Side-chain choices in a minibinder for intestinal fatty acid-binding protein

How does a small helical protein cover a surface where oily and charged groups lie side by side? That was the problem posed by this site on intestinal fatty acid-binding protein. A helical stretch presented methionine and leucine among lysines and a histidine, while a nearby loop and strand placed phenylalanine among asparagine, arginine and threonine.

The target sequence was: MAFNGTWKIEKNENYEKFMEAMGVNVMKRKLGAHDNLKLTIQQDGNKFLVKESSNFRTIDIEFTLGVSFEYSLADGTELSGSWNLEGNKLVGTFTRKDNGKVLTAYREIVGSELIQTYVYEGVEAKRIFKKE

The starting binder, 82 residues long, was: SPLERRLARVFRELLRVVERAAREFTRRSGLEVPEELRRTLEKMARGFVRVVKLEGFSEEEVEQFKAIFFEAAMDQLRRAAQ

Structure prediction before any mutation:
Amino acid sequence: MAFNGTWKIEKNENYEKFMEAMGVNVMKRKLGAHDNLKLTIQQDGNKFLVKESSNFRTIDIEFTLGVSFEYSLADGTELSGSWNLEGNKLVGTFTRKDNGKVLTAYREIVGSELIQTYVYEGVEAKRIFKKE
Amino acid sequence: SPLERRLARVFRELLRVVERAAREFTRRSGLEVPEELRRTLEKMARGFVRVVKLEGFSEEEVEQFKAIFFEAAMDQLRRAAQ
Repeated sequence: MAFNGTWKIEKNENYEKFMEAMGVNVMKRKLGAHDNLKLTIQQDGNKFLVKESSNFRTIDIEFTLGVSFEYSLADGTELSGSWNLEGNKLVGTFTRKDNGKVLTAYREIVGSELIQTYVYEGVEAKRIFKKE
Repeated sequence: SPLERRLARVFRELLRVVERAAREFTRRSGLEVPEELRRTLEKMARGFVRVVKLEGFSEEEVEQFKAIFFEAAMDQLRRAAQ
């Protein structure tokens, strides 16, 4: 299972602009920009268990591919959506409850890195993790 | 150094925020905050101090940052109560 393991944030690309587009206040954006986020991922078939540990919180998330679930972003934005597997890439499509707009997310293993991409309102950001 | 003393002060202030959040949790739930959860909050406090150092926040910004930290701490505790 290619996603299994503990992944530690190595760098971000365009993440502050993405957070700004999402409406995240400036102080929280600065916190997020320096966040030492860690993801612990366990996949069993179509079921994923993801532990997120960051400056904002430590949470456990469970989802099944193709099954809608609810998720609160660290800044309080409420999302509803699902992850699907397209080839070797996780593709997430989420709708914001507060305005109905769509956030798209991707997770992909490239070499020894996990690349998490976010797209919102034409703004694309990447969060790049190295396996611990 | 002056910077080290400032960051030590901010850390102590964030630890007092942890104590305040823990007391509110106990008041609402009747339960003691588990040691693992307390360690999580202290780790978050260290992360917040790192951001203060890297960004060079003014004292006004530090106060705003402490308020954000309190909300994050309470959210972490609320999740543990579910």

All structures and all effects of substitutions were computed rather than measured. Each candidate was made from, and compared with, the current lead, meaning the best design up to that point.

1. Ile68→Trp, in binder helix 3, was predicted to be unfavorable. Isoleucine had rested against target Met27 and Lys28. Tryptophan gave up Met27 and reached target Leu31 and Phe56, but its bulky ring perhaps fitted this space less well. The starting design remained the current lead.

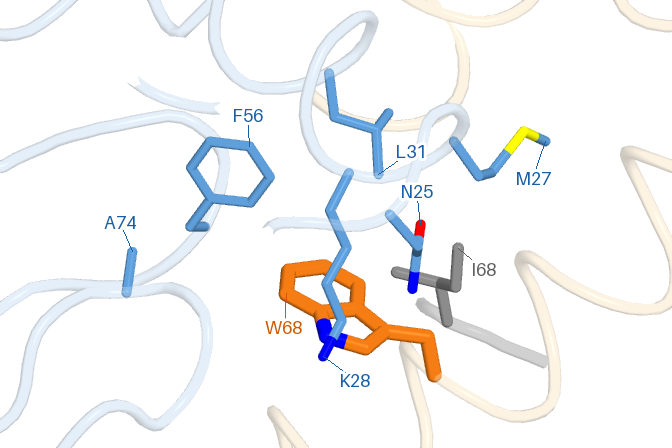
Binder Ile68→Trp, with the old side chain gray, the new one orange, and target residues including Met27, Lys28, Leu31 and Phe56 blue. Only one of the repeated predictions is pictured each time, with dashes for its possible hydrogen bonds; some don't hold up in repeat predictions, and the text doesn't count them.

2. Introduced into the current lead, Gln76→Leu produced a loss in predicted binding. This helix 3 glutamine had hydrogen-bonded to the backbone of target Thr58. Leucine's side chain could not make that bond and found no lasting contact in exchange, which probably explained the loss.

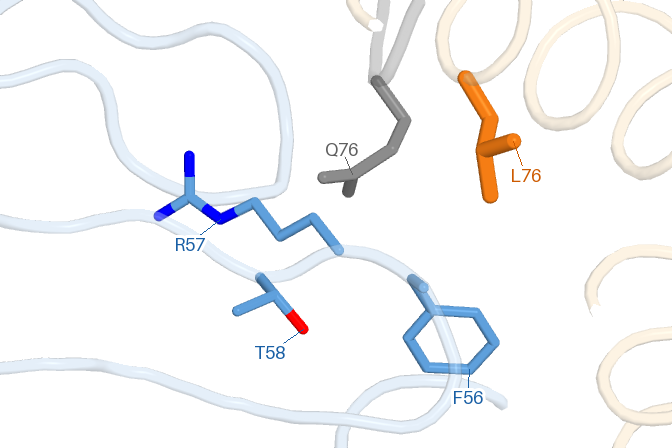
Binder Gln76→Leu with target Phe56, Arg57 and Thr58.

3. Introducing Arg50→His/Phe57→Trp lowered predicted binding. In helix 2, the shorter histidine lost arginine's hydrogen bond to the backbone of target His34. In the binder's loop, tryptophan kept phenylalanine's partners, target Met27 and Lys30. Either the missing bond or the larger ring could have been responsible.

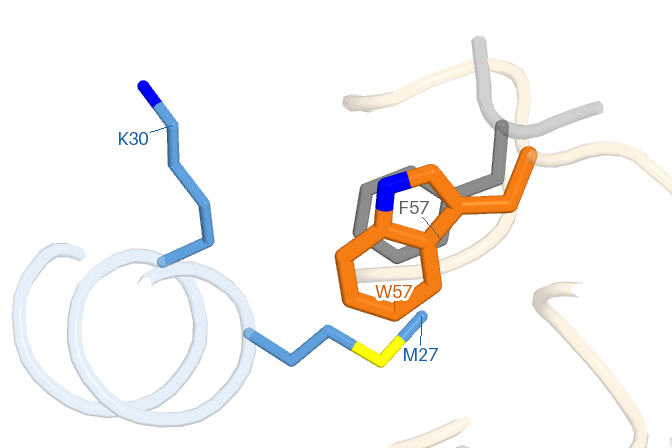
Binder Phe57→Trp with target Met27 and Lys30.

4. The sequence containing Leu54→His/Arg79→Thr was predicted to bind more loosely. Histidine, in helix 2, still lay against target His34. Threonine, in helix 3, removed a positive charge near target Arg57 but also gave up packing on target Ile59. Any relief from repulsion was apparently outweighed.

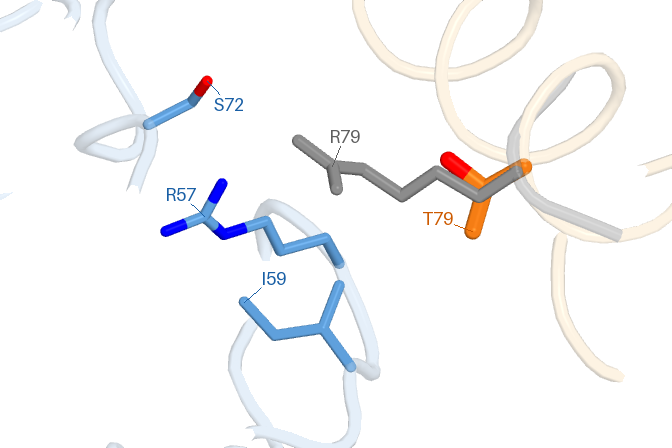
Binder Arg79→Thr with target Arg57, Ile59 and Ser72.

5. Next came the binder carrying Thr40→Leu, which outperformed the current lead in predicted binding. Threonine, in helix 2, had only grazed target Thr58. The longer leucine settled against that strand residue, plausibly burying more nonpolar surface. The substitution was carried forward.

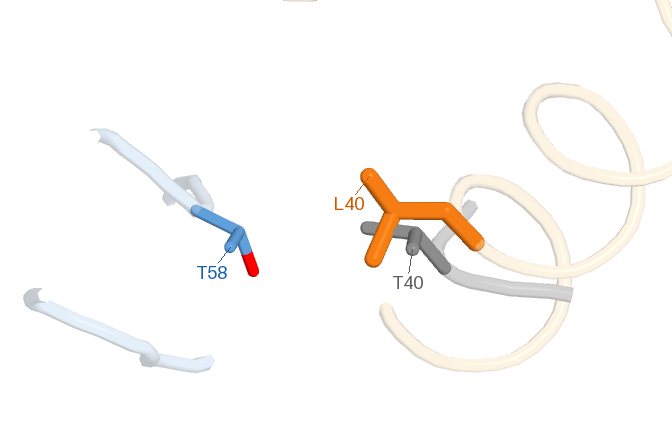
Binder Thr40→Leu with target Thr58.

6. The binder with Gln64→Ile underperformed the current lead in the predictions. Both side chains met target Met27 from helix 3, and binder Met44 and Phe48 even gained contacts with the target loop. The contacts did not explain the result, and glutamine stayed.

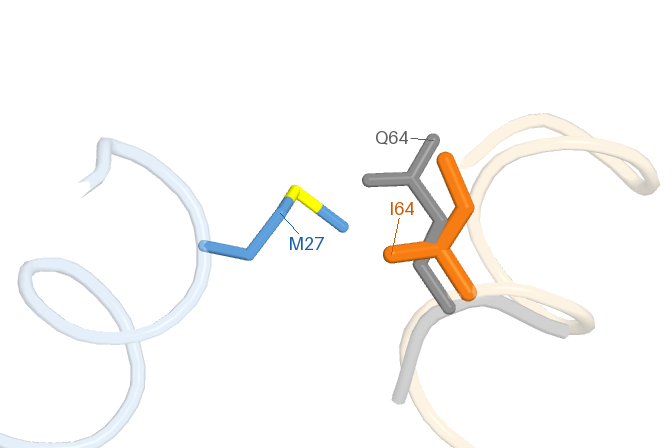
Binder Gln64→Ile with target Met27.

7. Phe48→Tyr/Phe65→Leu was computed to be favorable. Tyrosine, in helix 2, kept target Leu31 and added target Phe56, which binder Met44 also engaged. Leucine, in helix 3, kept target Met27 but released Leu31, and binder Glu55 lost its salt bridge to target Lys30. Better packing around Phe56 may have outweighed those losses, though neither substitution was tested alone. Both entered the current lead.

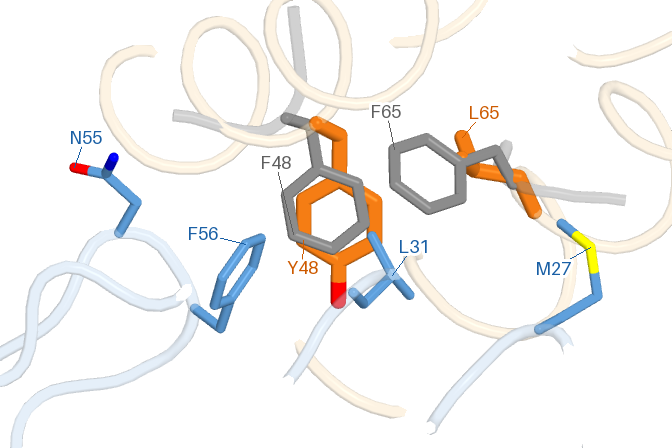
Binder Phe48→Tyr/Phe65→Leu with target Met27, Leu31, Asn55 and Phe56.

8. Placed in the current lead, Val51→Trp produced a large loss in predicted binding. This helix 2 valine had nestled among target Leu31, His34 and Phe56. The candidate could not be placed reliably on the target, suggesting that the space was too small for an indole ring.

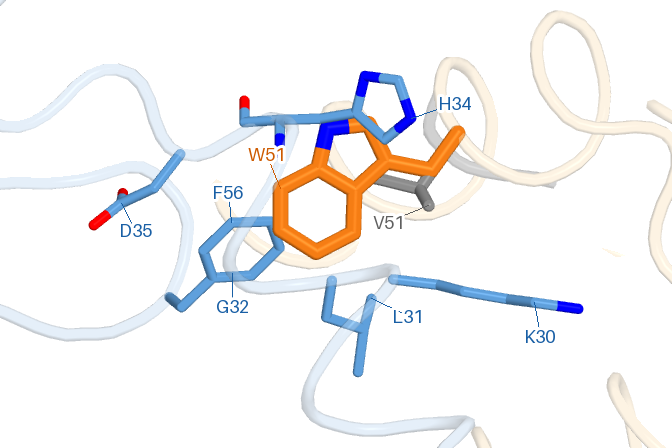
Binder Val51→Trp, overlaid on the earlier design's pose, with target Lys30, Leu31, His34 and Phe56.

9. Introducing Met44→Val/Tyr48→Asp sharply lowered predicted binding. Between them, these helix 2 residues had covered target Leu31, Asn55, Phe56 and Arg57, and without them no dependable bound arrangement emerged. Shortening one side chain while putting a charge beside nonpolar groups probably undermined the patch.

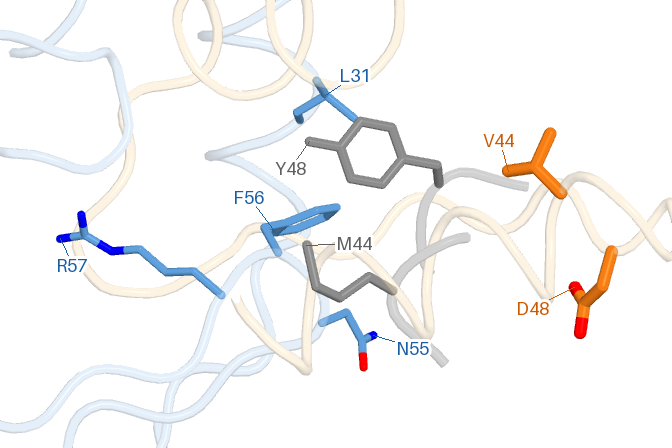
Binder Met44→Val/Tyr48→Asp, overlaid on the earlier design's pose, with target Leu31, Asn55, Phe56 and Arg57.

10. The sequence containing Phe57→Ala was predicted to bind about as tightly as the current lead. The loop position lost target Met27 and Lys30, and binder Arg50 and Val51 let go of target His34. Val51 picked up Lys30, but the contacts did not clearly explain why so little changed. Phenylalanine was retained.

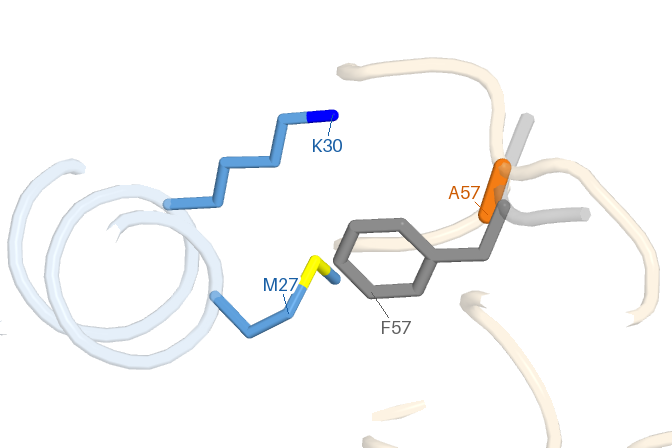
Binder Phe57→Ala with target Met27 and Lys30.

11. Then came the binder carrying Lys43→Asn, which roughly matched the current lead in predicted binding. The helix 2 lysine had merely brushed target Asn55, and asparagine made no persistent contact, consistent with a peripheral position. The lead was unchanged.

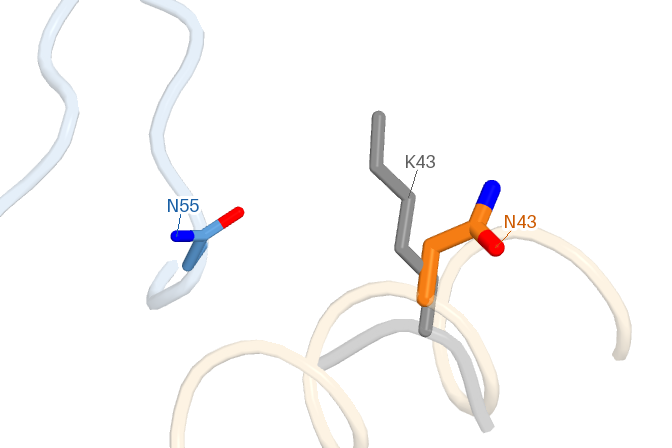
Binder Lys43→Asn with target Asn55.

12. The binder with Gly47→Leu fell far below the current lead in predicted binding. Glycine, in helix 2, had lightly touched target Asn55 and Phe56. Leucine packed against Asn55, but binder Met44 lost target Arg57, and binder Arg50 lost its bond to the backbone of target His34. The added bulk may have wedged the helix away.

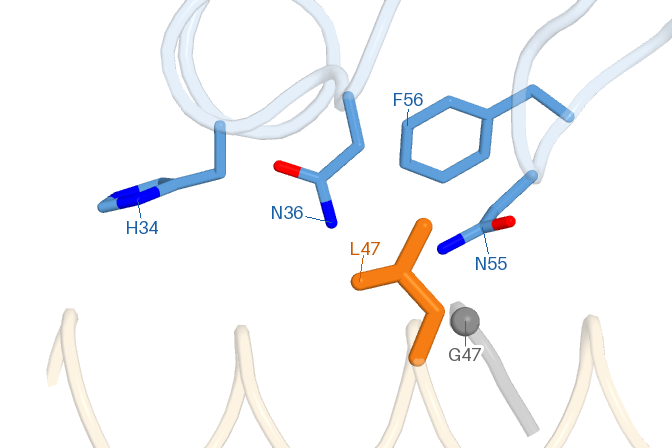
Binder Gly47→Leu with target His34, Asn36, Asn55 and Phe56.

13. Met44→Tyr/Gln64→Glu was predicted to be favorable. Tyrosine preserved methionine's packing against target Asn55, Phe56 and Arg57, and added hydrogen bonds to the backbone and side chain of target Thr58. Glutamate stayed against target Met27. Target Lys30 switched its salt bridge from binder Glu61 to Glu55, while target His34 lost some contact with binder Arg50 and Glu55. The new hydrogen bonds offered a plausible explanation, but the credit belonged to the pair, and both were carried forward.

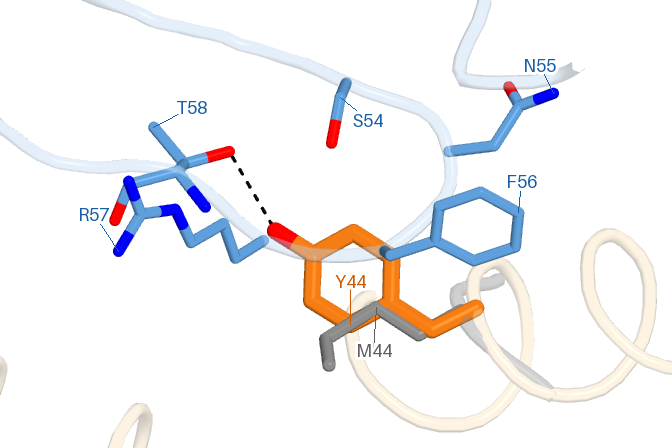
Binder Met44→Tyr with target Asn55, Phe56, Arg57 and Thr58.

14. Introduced into the current lead, Glu55→Trp/Ile68→Lys produced a large loss in predicted binding. The helix 2 glutamate had formed a salt bridge with target Lys30 and a hydrogen bond with target His34, while isoleucine had leaned on target Lys28. No trustworthy complex emerged, possibly because the pair removed a complementary charge and added a repelling one.

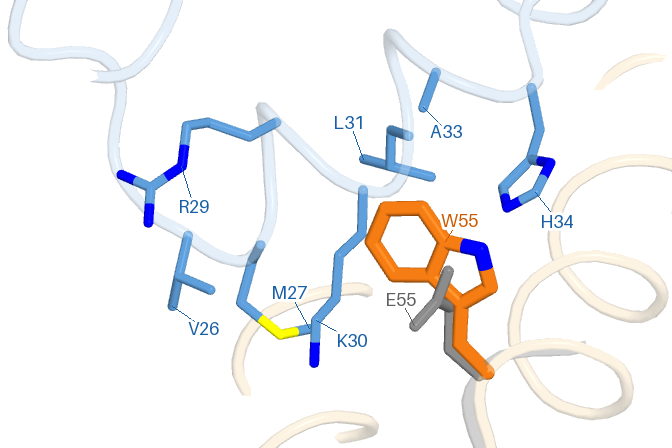
Binder Glu55→Trp, overlaid on the earlier design's pose, with target Met27, Lys30, Leu31 and His34.

15. Introducing Val51→Tyr/Glu61→Ser greatly lowered predicted binding. Tyrosine kept target Leu31 but traded His34 and Phe56 for Met27 and Lys30, and binder Leu54, Glu55 and Phe57 each lost packing. Serine, in helix 3, scarcely reached glutamate's former partner, target Met27. Crowding at position 51 again seemed likely, although serine may have contributed.

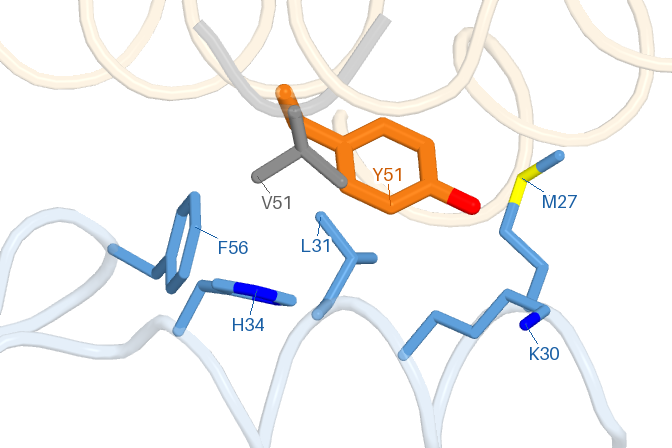
Binder Val51→Tyr with target Met27, Lys30, Leu31, His34 and Phe56.

16. The sequence containing Glu61→Leu/Ile68→Ser was predicted to bind far more loosely. Leucine kept only a glancing contact with target Met27, and position 68 shifted from target Lys28 to Met27. Binder Glu64 lost Met27 and binder Leu65 lost target Leu31, a contact it had by then regained, suggesting that helix 3 sat less snugly. Neither substitution was kept.

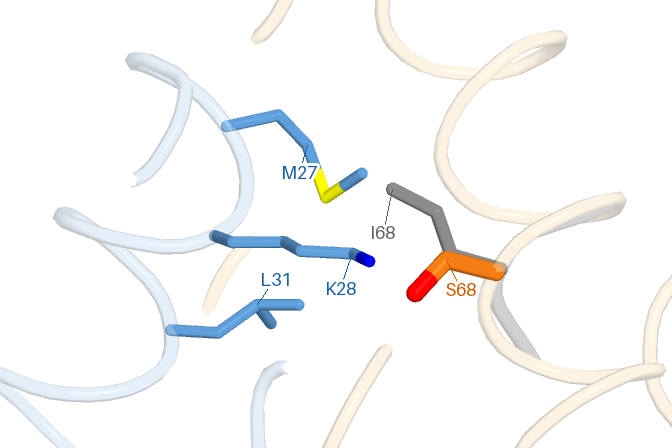
Binder Ile68→Ser with target Met27, Lys28 and Leu31.

The best design overall was candidate 13, carrying Thr40→Leu/Met44→Tyr/Phe48→Tyr/Gln64→Glu/Phe65→Leu. It ranked far above the start in predicted binding, with a confidently modelled interface.

Its sequence was: SPLERRLARVFRELLRVVERAAREFTRRSGLEVPEELRRLLEKYARGYVRVVKLEGFSEEEVEELKAIFFEAAMDQLRRAAQ

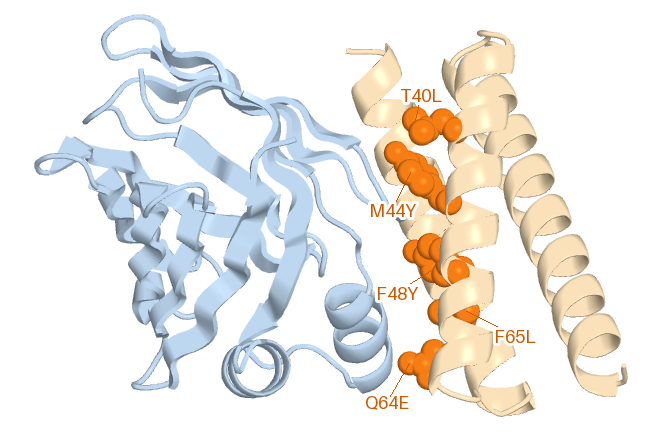
The whole final complex, with the target pale blue, the binder pale orange, and side chains that differ from the start as orange spheres.

What, then, did this target want? Along binder helix 2, the predictions favored Tyr44 spanning the target loop and bonding to Thr58, Tyr48 bridging target Leu31 and Phe56, and compact Gly47 and Val51 where space appeared tight. Leucine was preferred to threonine at binder position 40, although it was not among the final steady contacts. Along helix 3, the favored design set Glu61, Glu64 and Leu65 against target Met27, and Ile68 against target Lys28. Its polar links included binder Glu55 to target Lys30 and His34, and binder Gln76 to the backbone of target Thr58. The support for Tyr44, Tyr48, Glu55, Glu61, Glu64 and Leu65 came only from paired substitutions.

The predictions tolerated smaller side chains at binder positions 43 and 57. They disfavored added bulk at 47 and 51, tryptophan at 68, isoleucine at 64 and leucine at 76. Less certainly, since each came with a second change, they also argued against a charge at 48 or 68 and against giving up the acid at 55.